# Substitutions in a minibinder against an ABC transporter ATP-binding protein

The target was an ABC transporter ATP-binding protein from Bacillota.

Target sequence: MLGVKNIDLEYIDGRTKRTIFSDVSFDIQSGEFVSLLGPSGSGKSSLLYIVSLLKTPTVGEIYLDDVLISRAKNKNEIRYENFGFVFQHHFLIPHLTVLENVCTASYEKNVEKQAKDLLERLGLKDLMNQKPYKLSGGERQRVAIARAVVKKPRILFADEPTASLDHHTAQEIMKIFSELQENTTIVCATHDYGILPQTARILRIKDGKVVEDETEENE

Starting binder sequence: QPEPELPYFAEISLTNKNEIIVEAFFDYGDAFEDYSDEIIDELIAIPVDEYVIVYETIGWELQKTKQRRVRIDGRPYLQVISTFKRKQ

The two are predicted to dock like this:
């Protein structure tokens, strides 16, 4: 589905060159939950931005279904047609209800039914007519997730979606991502290994390299 | 070392004329008052891209971005106003 080939990212400040990471390659298949795991400053958000076409890499290319997309002139259309986004900040519209916020995502005549079904699945059935200020931080993020996925994107990109949440609430959000991966590929940048579900494929960013975590060992 | 970002808050509305308006207020602090417009643009680029992409990927097209320096209770902010209309 998503091909990441030989990605370098360098920061240039006058005469000084700083390499954030180099020679990063990996593939993401449909239905995976992939976590980009690394400490603050490791470049995990920058890598997520490169893969989602929000940032141009210094070197390397991104492919969607074996089609080169990293140099496309229509990146906005590619993101609109294929991607959903969740960030640490939920960006909900405060004078709209939960249901109304999710319905901003589509003009289709069945959007309200789809939004209600999705909100019920996310545990927000009794909150649909409430405004965001009555919700917890975790509940607001669930609304932001619903808004991002109601149009059924192929890939959901999440950048530190739980950074402002307590550990238990963060785990609940990650379980929601695990449930959503049946229909949507999930790519999540986080610094907290302890909140990740067992279904997550982990790509660690360490020392300017990306290394895939092994789920076991036979040694 | 990590790249600094300006702290900010945002006020978001959907108007009766079917426009989403995001007003982001980036906290300059006294240390940043002398920054050129180019430096400020670099510091806010990621946060601005985030809310723009949130609304563009759900079907709202960015129409206009306007920015100005303001003071709120004596503290300097960069106000960035982004206006979106539903994609036709």

Every structure and every effect on binding described here was computed rather than measured.

## The binder helix and the target's aromatic residues

Y51P was likely a large setback against the starting design. In the binder's helix, Y51 had rested on target F91, and proline still reached that ring. The losses came elsewhere: binder L14 let go of target H95 and L96, and binder T57 came off target R79, although the binder's N-terminus picked up new contacts. Proline cannot donate a backbone hydrogen bond, so it may have distorted the helix and changed how the binder sat. The start remained the working design.

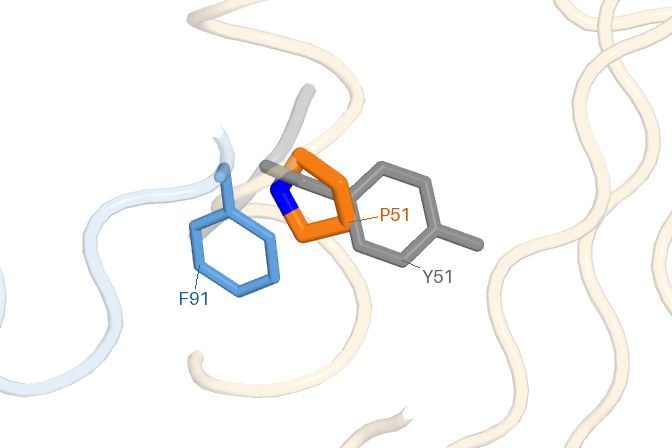
Y51P beside target F91, with the old side chain in gray, the new one in orange and the target in blue. Dashes in these pictures mark polar contacts in a single prediction; some don't hold up in repeat predictions, and the text doesn't count them.

With E50Q in the binder, the complex was predicted to be more stable. Helix residue E50 had hydrogen-bonded to target Y49 and lain against Y49, F87 and F91, but its negative charge sat close to target D159. Glutamine kept the hydrogen bond and the contacts with both phenylalanines. It has nearly the shape of glutamate without the charge, so relief of that repulsion was the likely benefit. The E50Q variant became the working design.

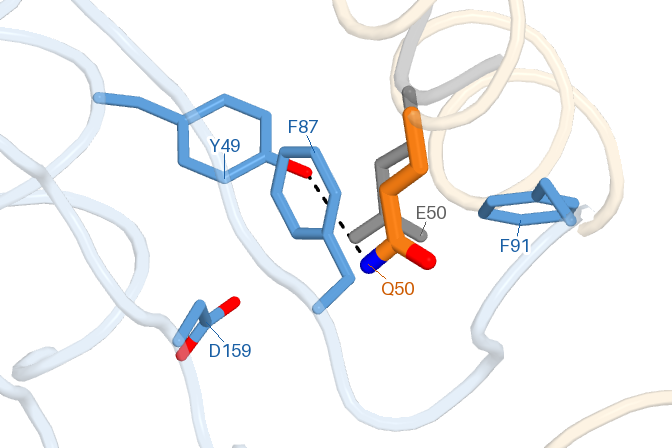
E50Q among target Y49, F87, F91 and D159.

## The first strand and the helix face

Carrying Y8L, the binder formed a weaker predicted interaction than the working design did. Y8, on the binder's first strand, had leaned on target H89, whereas leucine found no lasting partner. Binder I53 also lost touch with target R79. A flat aromatic ring probably reached the histidine in a way the shorter, branched leucine could not, and the substitution was dropped.

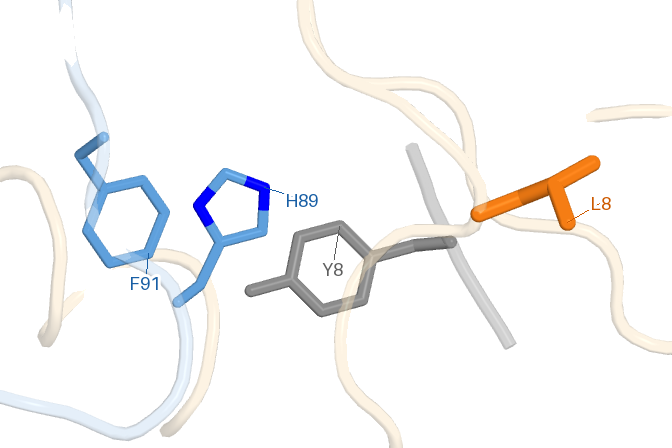
Y8L near target H89 and F91.

L14M/P47R/I53L/K87R on the binder: predicted binding was sharply down against the working design. In the helix, I53 had nestled among target L54, R79, F85 and F87, but leucine kept only L54. On the first strand, M14 touched target H95 and L96 without the earlier backbone hydrogen bond to H95. Binder position 47 stayed out of contact, while loop residue R87 added a contact with target Y80. Binder W60 and R86 both lost their hydrogen bonds to the backbone of target T104. Poorer packing and missing hydrogen bonds could account for the fall, but no single substitution could be blamed, and the set was discarded.

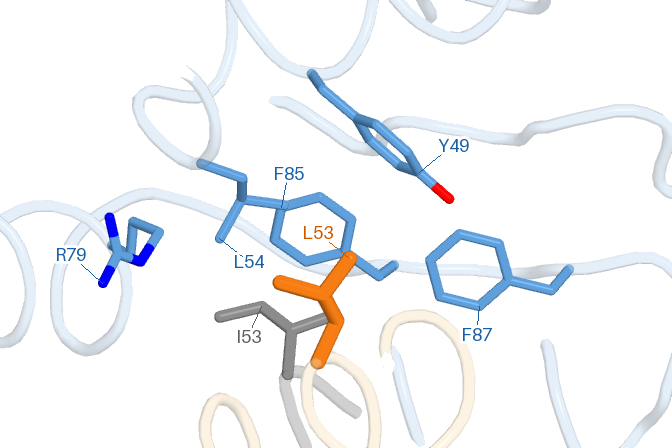
I53L with target Y49, L54, R79, F85 and F87.

## Around target T104 and R147

The short version for I58L: likely no change in binding. At the end of the binder's helix, isoleucine and leucine both sat against target A105 and R147, and binder I12 gained a contact with target I93. This spot seemed to accept either branching pattern in a hydrophobic side chain of that size. The working design kept I58.

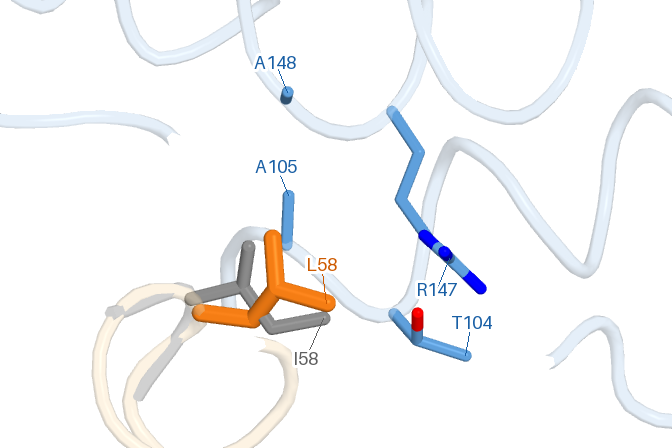
I58L next to target T104, A105, R147 and A148.

Y55F was likely a wash. Binder Y55, in the helix, had hydrogen-bonded to target R147 and the backbone of target F91 while touching I93. Phenylalanine, which lacks the hydroxyl, gave these up and settled against F91, while binder I12 picked up I93. Hydrogen bonds at an interface replace bonds to water, so their net value may have been small, or the new packing may have compensated. Y55 stayed.

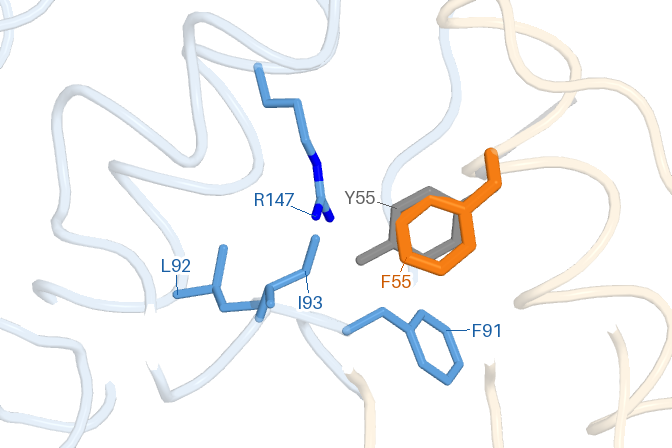
Y55F alongside target F91, L92, I93 and R147.

Once the binder acquired W60Y, the modelled complex was less stable. W60, on the binder's third strand, had hydrogen-bonded to the backbone of target T104, which tyrosine only grazed. Target I93 also traded its contact with binder Y55 for one with I12. Tyrosine can donate a hydrogen bond too, but its hydroxyl probably could not occupy the place of the indole NH. Tryptophan was retained.

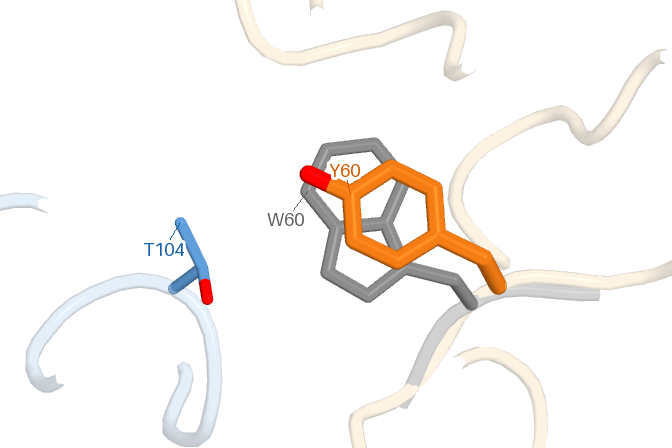
W60Y beside target T104.

## The surface from target Y49 to I93

Carrying I12P/I46V/Q50K/Y51L, the binder was expected to interact far more weakly than the working design. Beforehand, binder I12 and Y51 had touched target F91, binder I46 had brushed target Y49, and binder Q50 had hydrogen-bonded to Y49 while lying on F87 and F91. The variant could not be placed reliably on the target, so there were no new contacts to interpret. Proline in a strand and a charged lysine among aromatic rings were both plausible liabilities, though neither was tested alone. None of the four was kept.

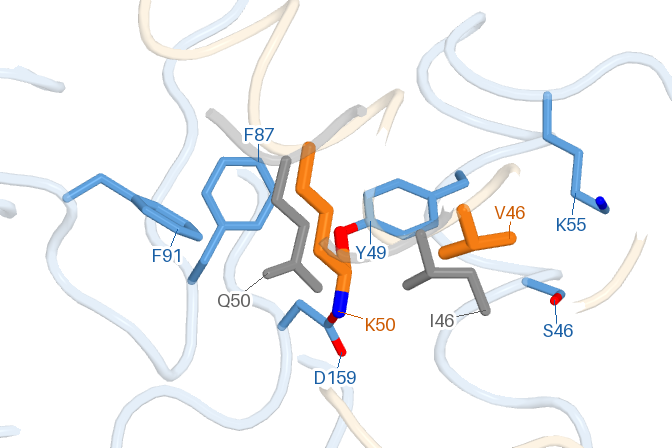
Q50K and I46V with target S46, Y49, K55, F87, F91 and D159.

I12L on the binder: predicted binding was flat against the working design. On the first strand, isoleucine had contacted target F91, and leucine reached both F91 and I93. Elsewhere, binder R86 lost its hydrogen bond to the backbone of target T104. Either aliphatic side chain appeared adequate for this hydrophobic patch, and the working design stayed with I12.

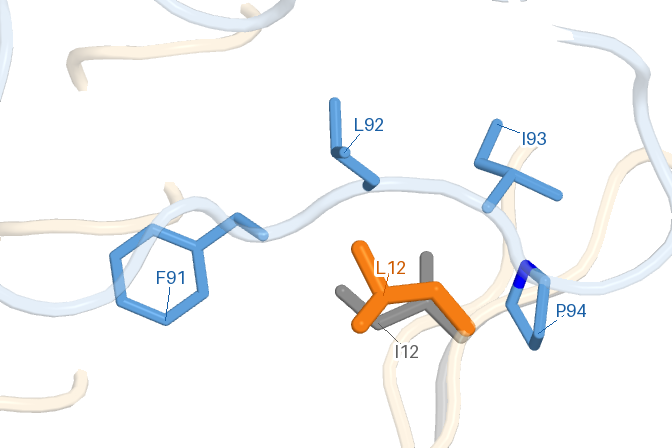
I12L against target F91, L92, I93 and P94.

## The binder helix and its flanking loops and strands

The short version for G59M: likely much worse binding. G59, in the loop just after the binder's helix, had made only glancing contact with target Y80. With methionine, no trustworthy bound arrangement emerged, so contacts could not explain the loss. Glycine fits tight spaces and adopts backbone angles that other residues resist, and either property might have mattered here. The glycine stayed.

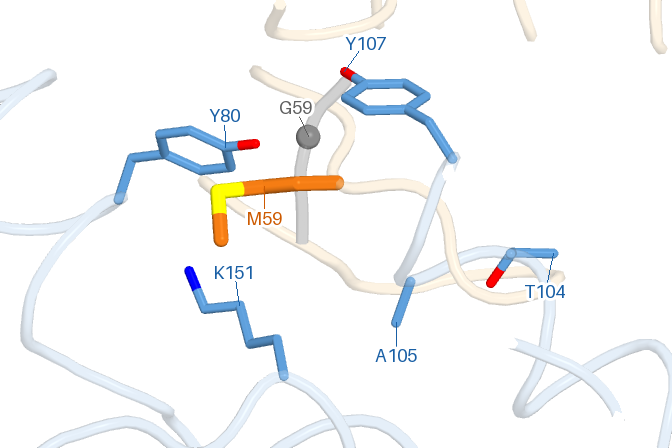
G59M laid onto the earlier design's pose, with target Y80, T104, A105, Y107 and K151.

Y8W/I46D/I53V/K87R was likely an improvement. On the first strand, W8 kept the contact with target H89 and extended to F91. In the helix, V53 held on to target L54, F85 and F87 while giving up R79, and D46 only skimmed target Y49, as isoleucine had. Binder position 87 exchanged a backbone hydrogen bond to target Y107 for contact with Y80, and binder E56 gained a hydrogen bond to target N76.

A benefit from the larger ring would fit the loss seen with Y8L. Valine also shares isoleucine's branching near the backbone, which might explain why it preserved contacts that I53L had not. Still, no substitution was isolated, and K87R had also appeared in a much poorer design. All four joined E50Q in the working design.

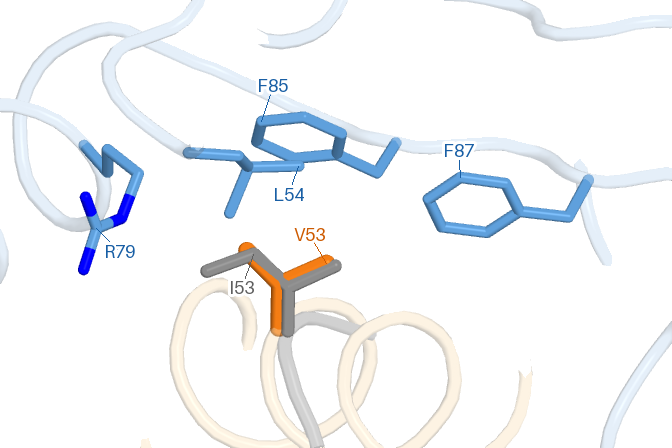
I53V among target L54, R79, F85 and F87.

## Target F91 and its neighbors

With E3P/L14N/V54E/Y55E added to the binder, the complex was predicted to be far less stable. Binder E3, in a loop, had had no regular partner, but strand residue L14 had engaged target H95 and L96. In the helix, V54 had covered target F87, and Y55 had bridged target F91, I93 and R147. The variant's position on the target was too uncertain to yield contacts. Placing adjacent negative charges against a largely hydrophobic surface was a likely cost, although the other substitutions may have contributed. The working design was unchanged.

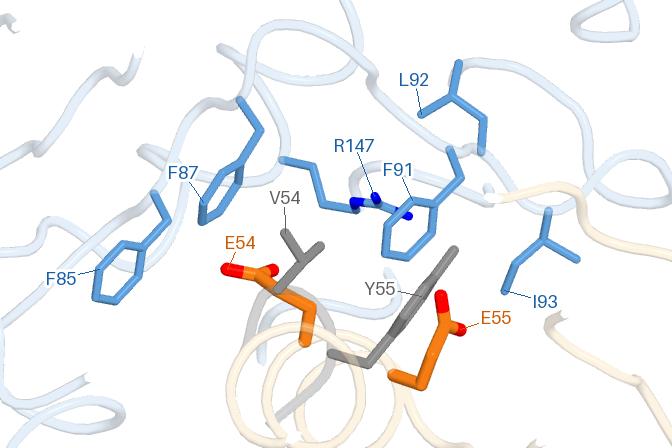
V54E and Y55E facing target F85, F87, F91, L92, I93 and R147.

Carrying I12M/Y51Q/Y55I/R86A, the binder formed a much weaker computed interaction than the working design. Binder M12 still touched target F91 and I93, and Q51 still met F91. However, I55 kept none of the tyrosine's contacts, and A86, on the fourth strand, lost arginine's hydrogen bond to target T104 and its contact with Y107. The binder shifted, losing the bond from its E56 to target N76, while its D46 formed a salt bridge with target K55 and its E3 met target Y11. Since Y55F had been tolerated, losing the ring may have mattered more than losing the hydroxyl, but the accompanying changes left that open. The set was not carried forward.

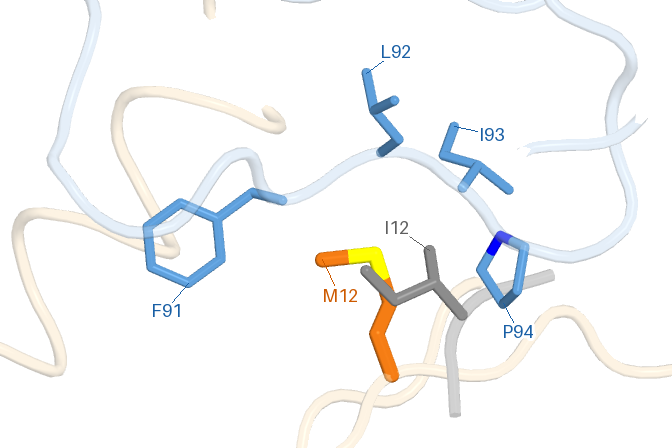
I12M near target F91, L92, I93 and P94.

A10V on the binder: expected binding was level with the working design. Alanine on the first strand had made no consistent contact, whereas the larger valine reached target F91. Binder W8, I12, Q50 and Y51 already surrounded that ring, so another neighbor perhaps had little to add. A10 was kept.

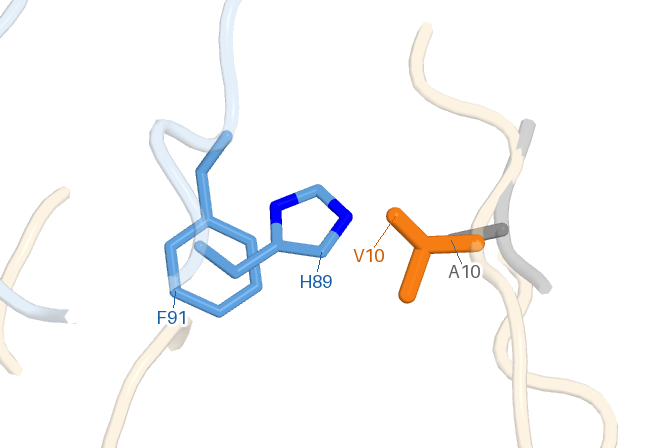
A10V beside target H89 and F91.

## The third strand and the target backbone

The short version for W60S: likely far worse binding. Serine lost the tryptophan's hydrogen bond to the backbone of target T104 and found nothing in its place. The bonds from binder Y55 to target R147 and from binder E56 to target N76 also disappeared, although binder R86 came to rest against T104. Serine was probably too short to span the gap, and removing so much bulk may have unsettled the neighboring helix. W60 stayed in the working design.

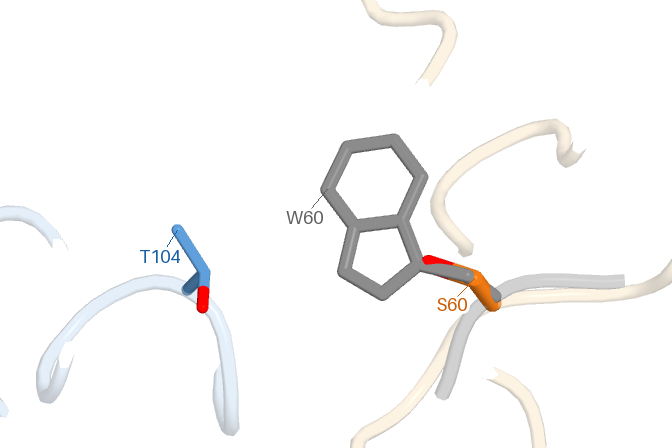
W60S next to target T104.

## The interface as a whole

The best design overall carried Y8W/I46D/E50Q/I53V/K87R. It was predicted to bind better than the start, and its interface was modelled with confidence.

Final binder sequence: QPEPELPWFAEISLTNKNEIIVEAFFDYGDAFEDYSDEIIDELIADPVDQYVVVYETIGWELQKTKQRRVRIDGRPYLQVISTFKRRQ

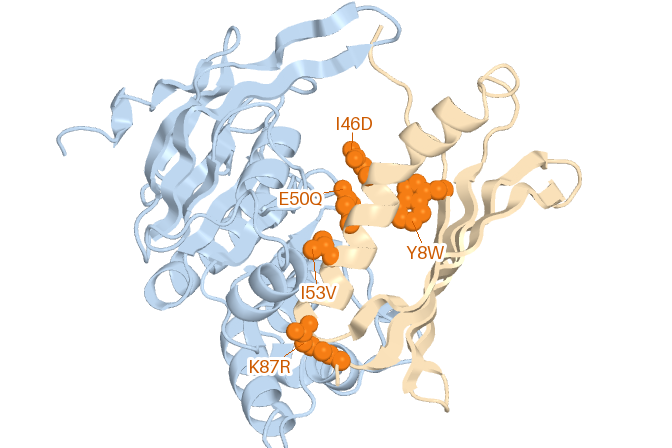
The whole final complex, with the target in pale blue, the binder in pale orange and the side chains that differ from the start as orange spheres.

The predictions favored a binder that covered the target's hydrophobic surface at F85, F87, F91 and I93 with a helix and adjacent strands. In the binder's helix, that meant neutral glutamine at 50, valine or isoleucine at 53, an aromatic ring at 55, and isoleucine or leucine at 58. Binder Y51, V54 and L14 completed the packing, though their replacements were tested only in groups or, at 51, as proline alone. The first strand did best with an aromatic residue at 8 and accepted isoleucine or leucine at 12. Beyond the helix, the predictions favored glycine at 59 and tryptophan at 60, bonded to the backbone of target T104.

They disfavored proline at binder position 51, a negative charge at 50 near target D159, bulk at 59 and smaller side chains at 8 or 60. On the weaker evidence of combined substitutions, they also argued against leucine at 53, acidic residues at 54 and 55, and removing the arginine at 86.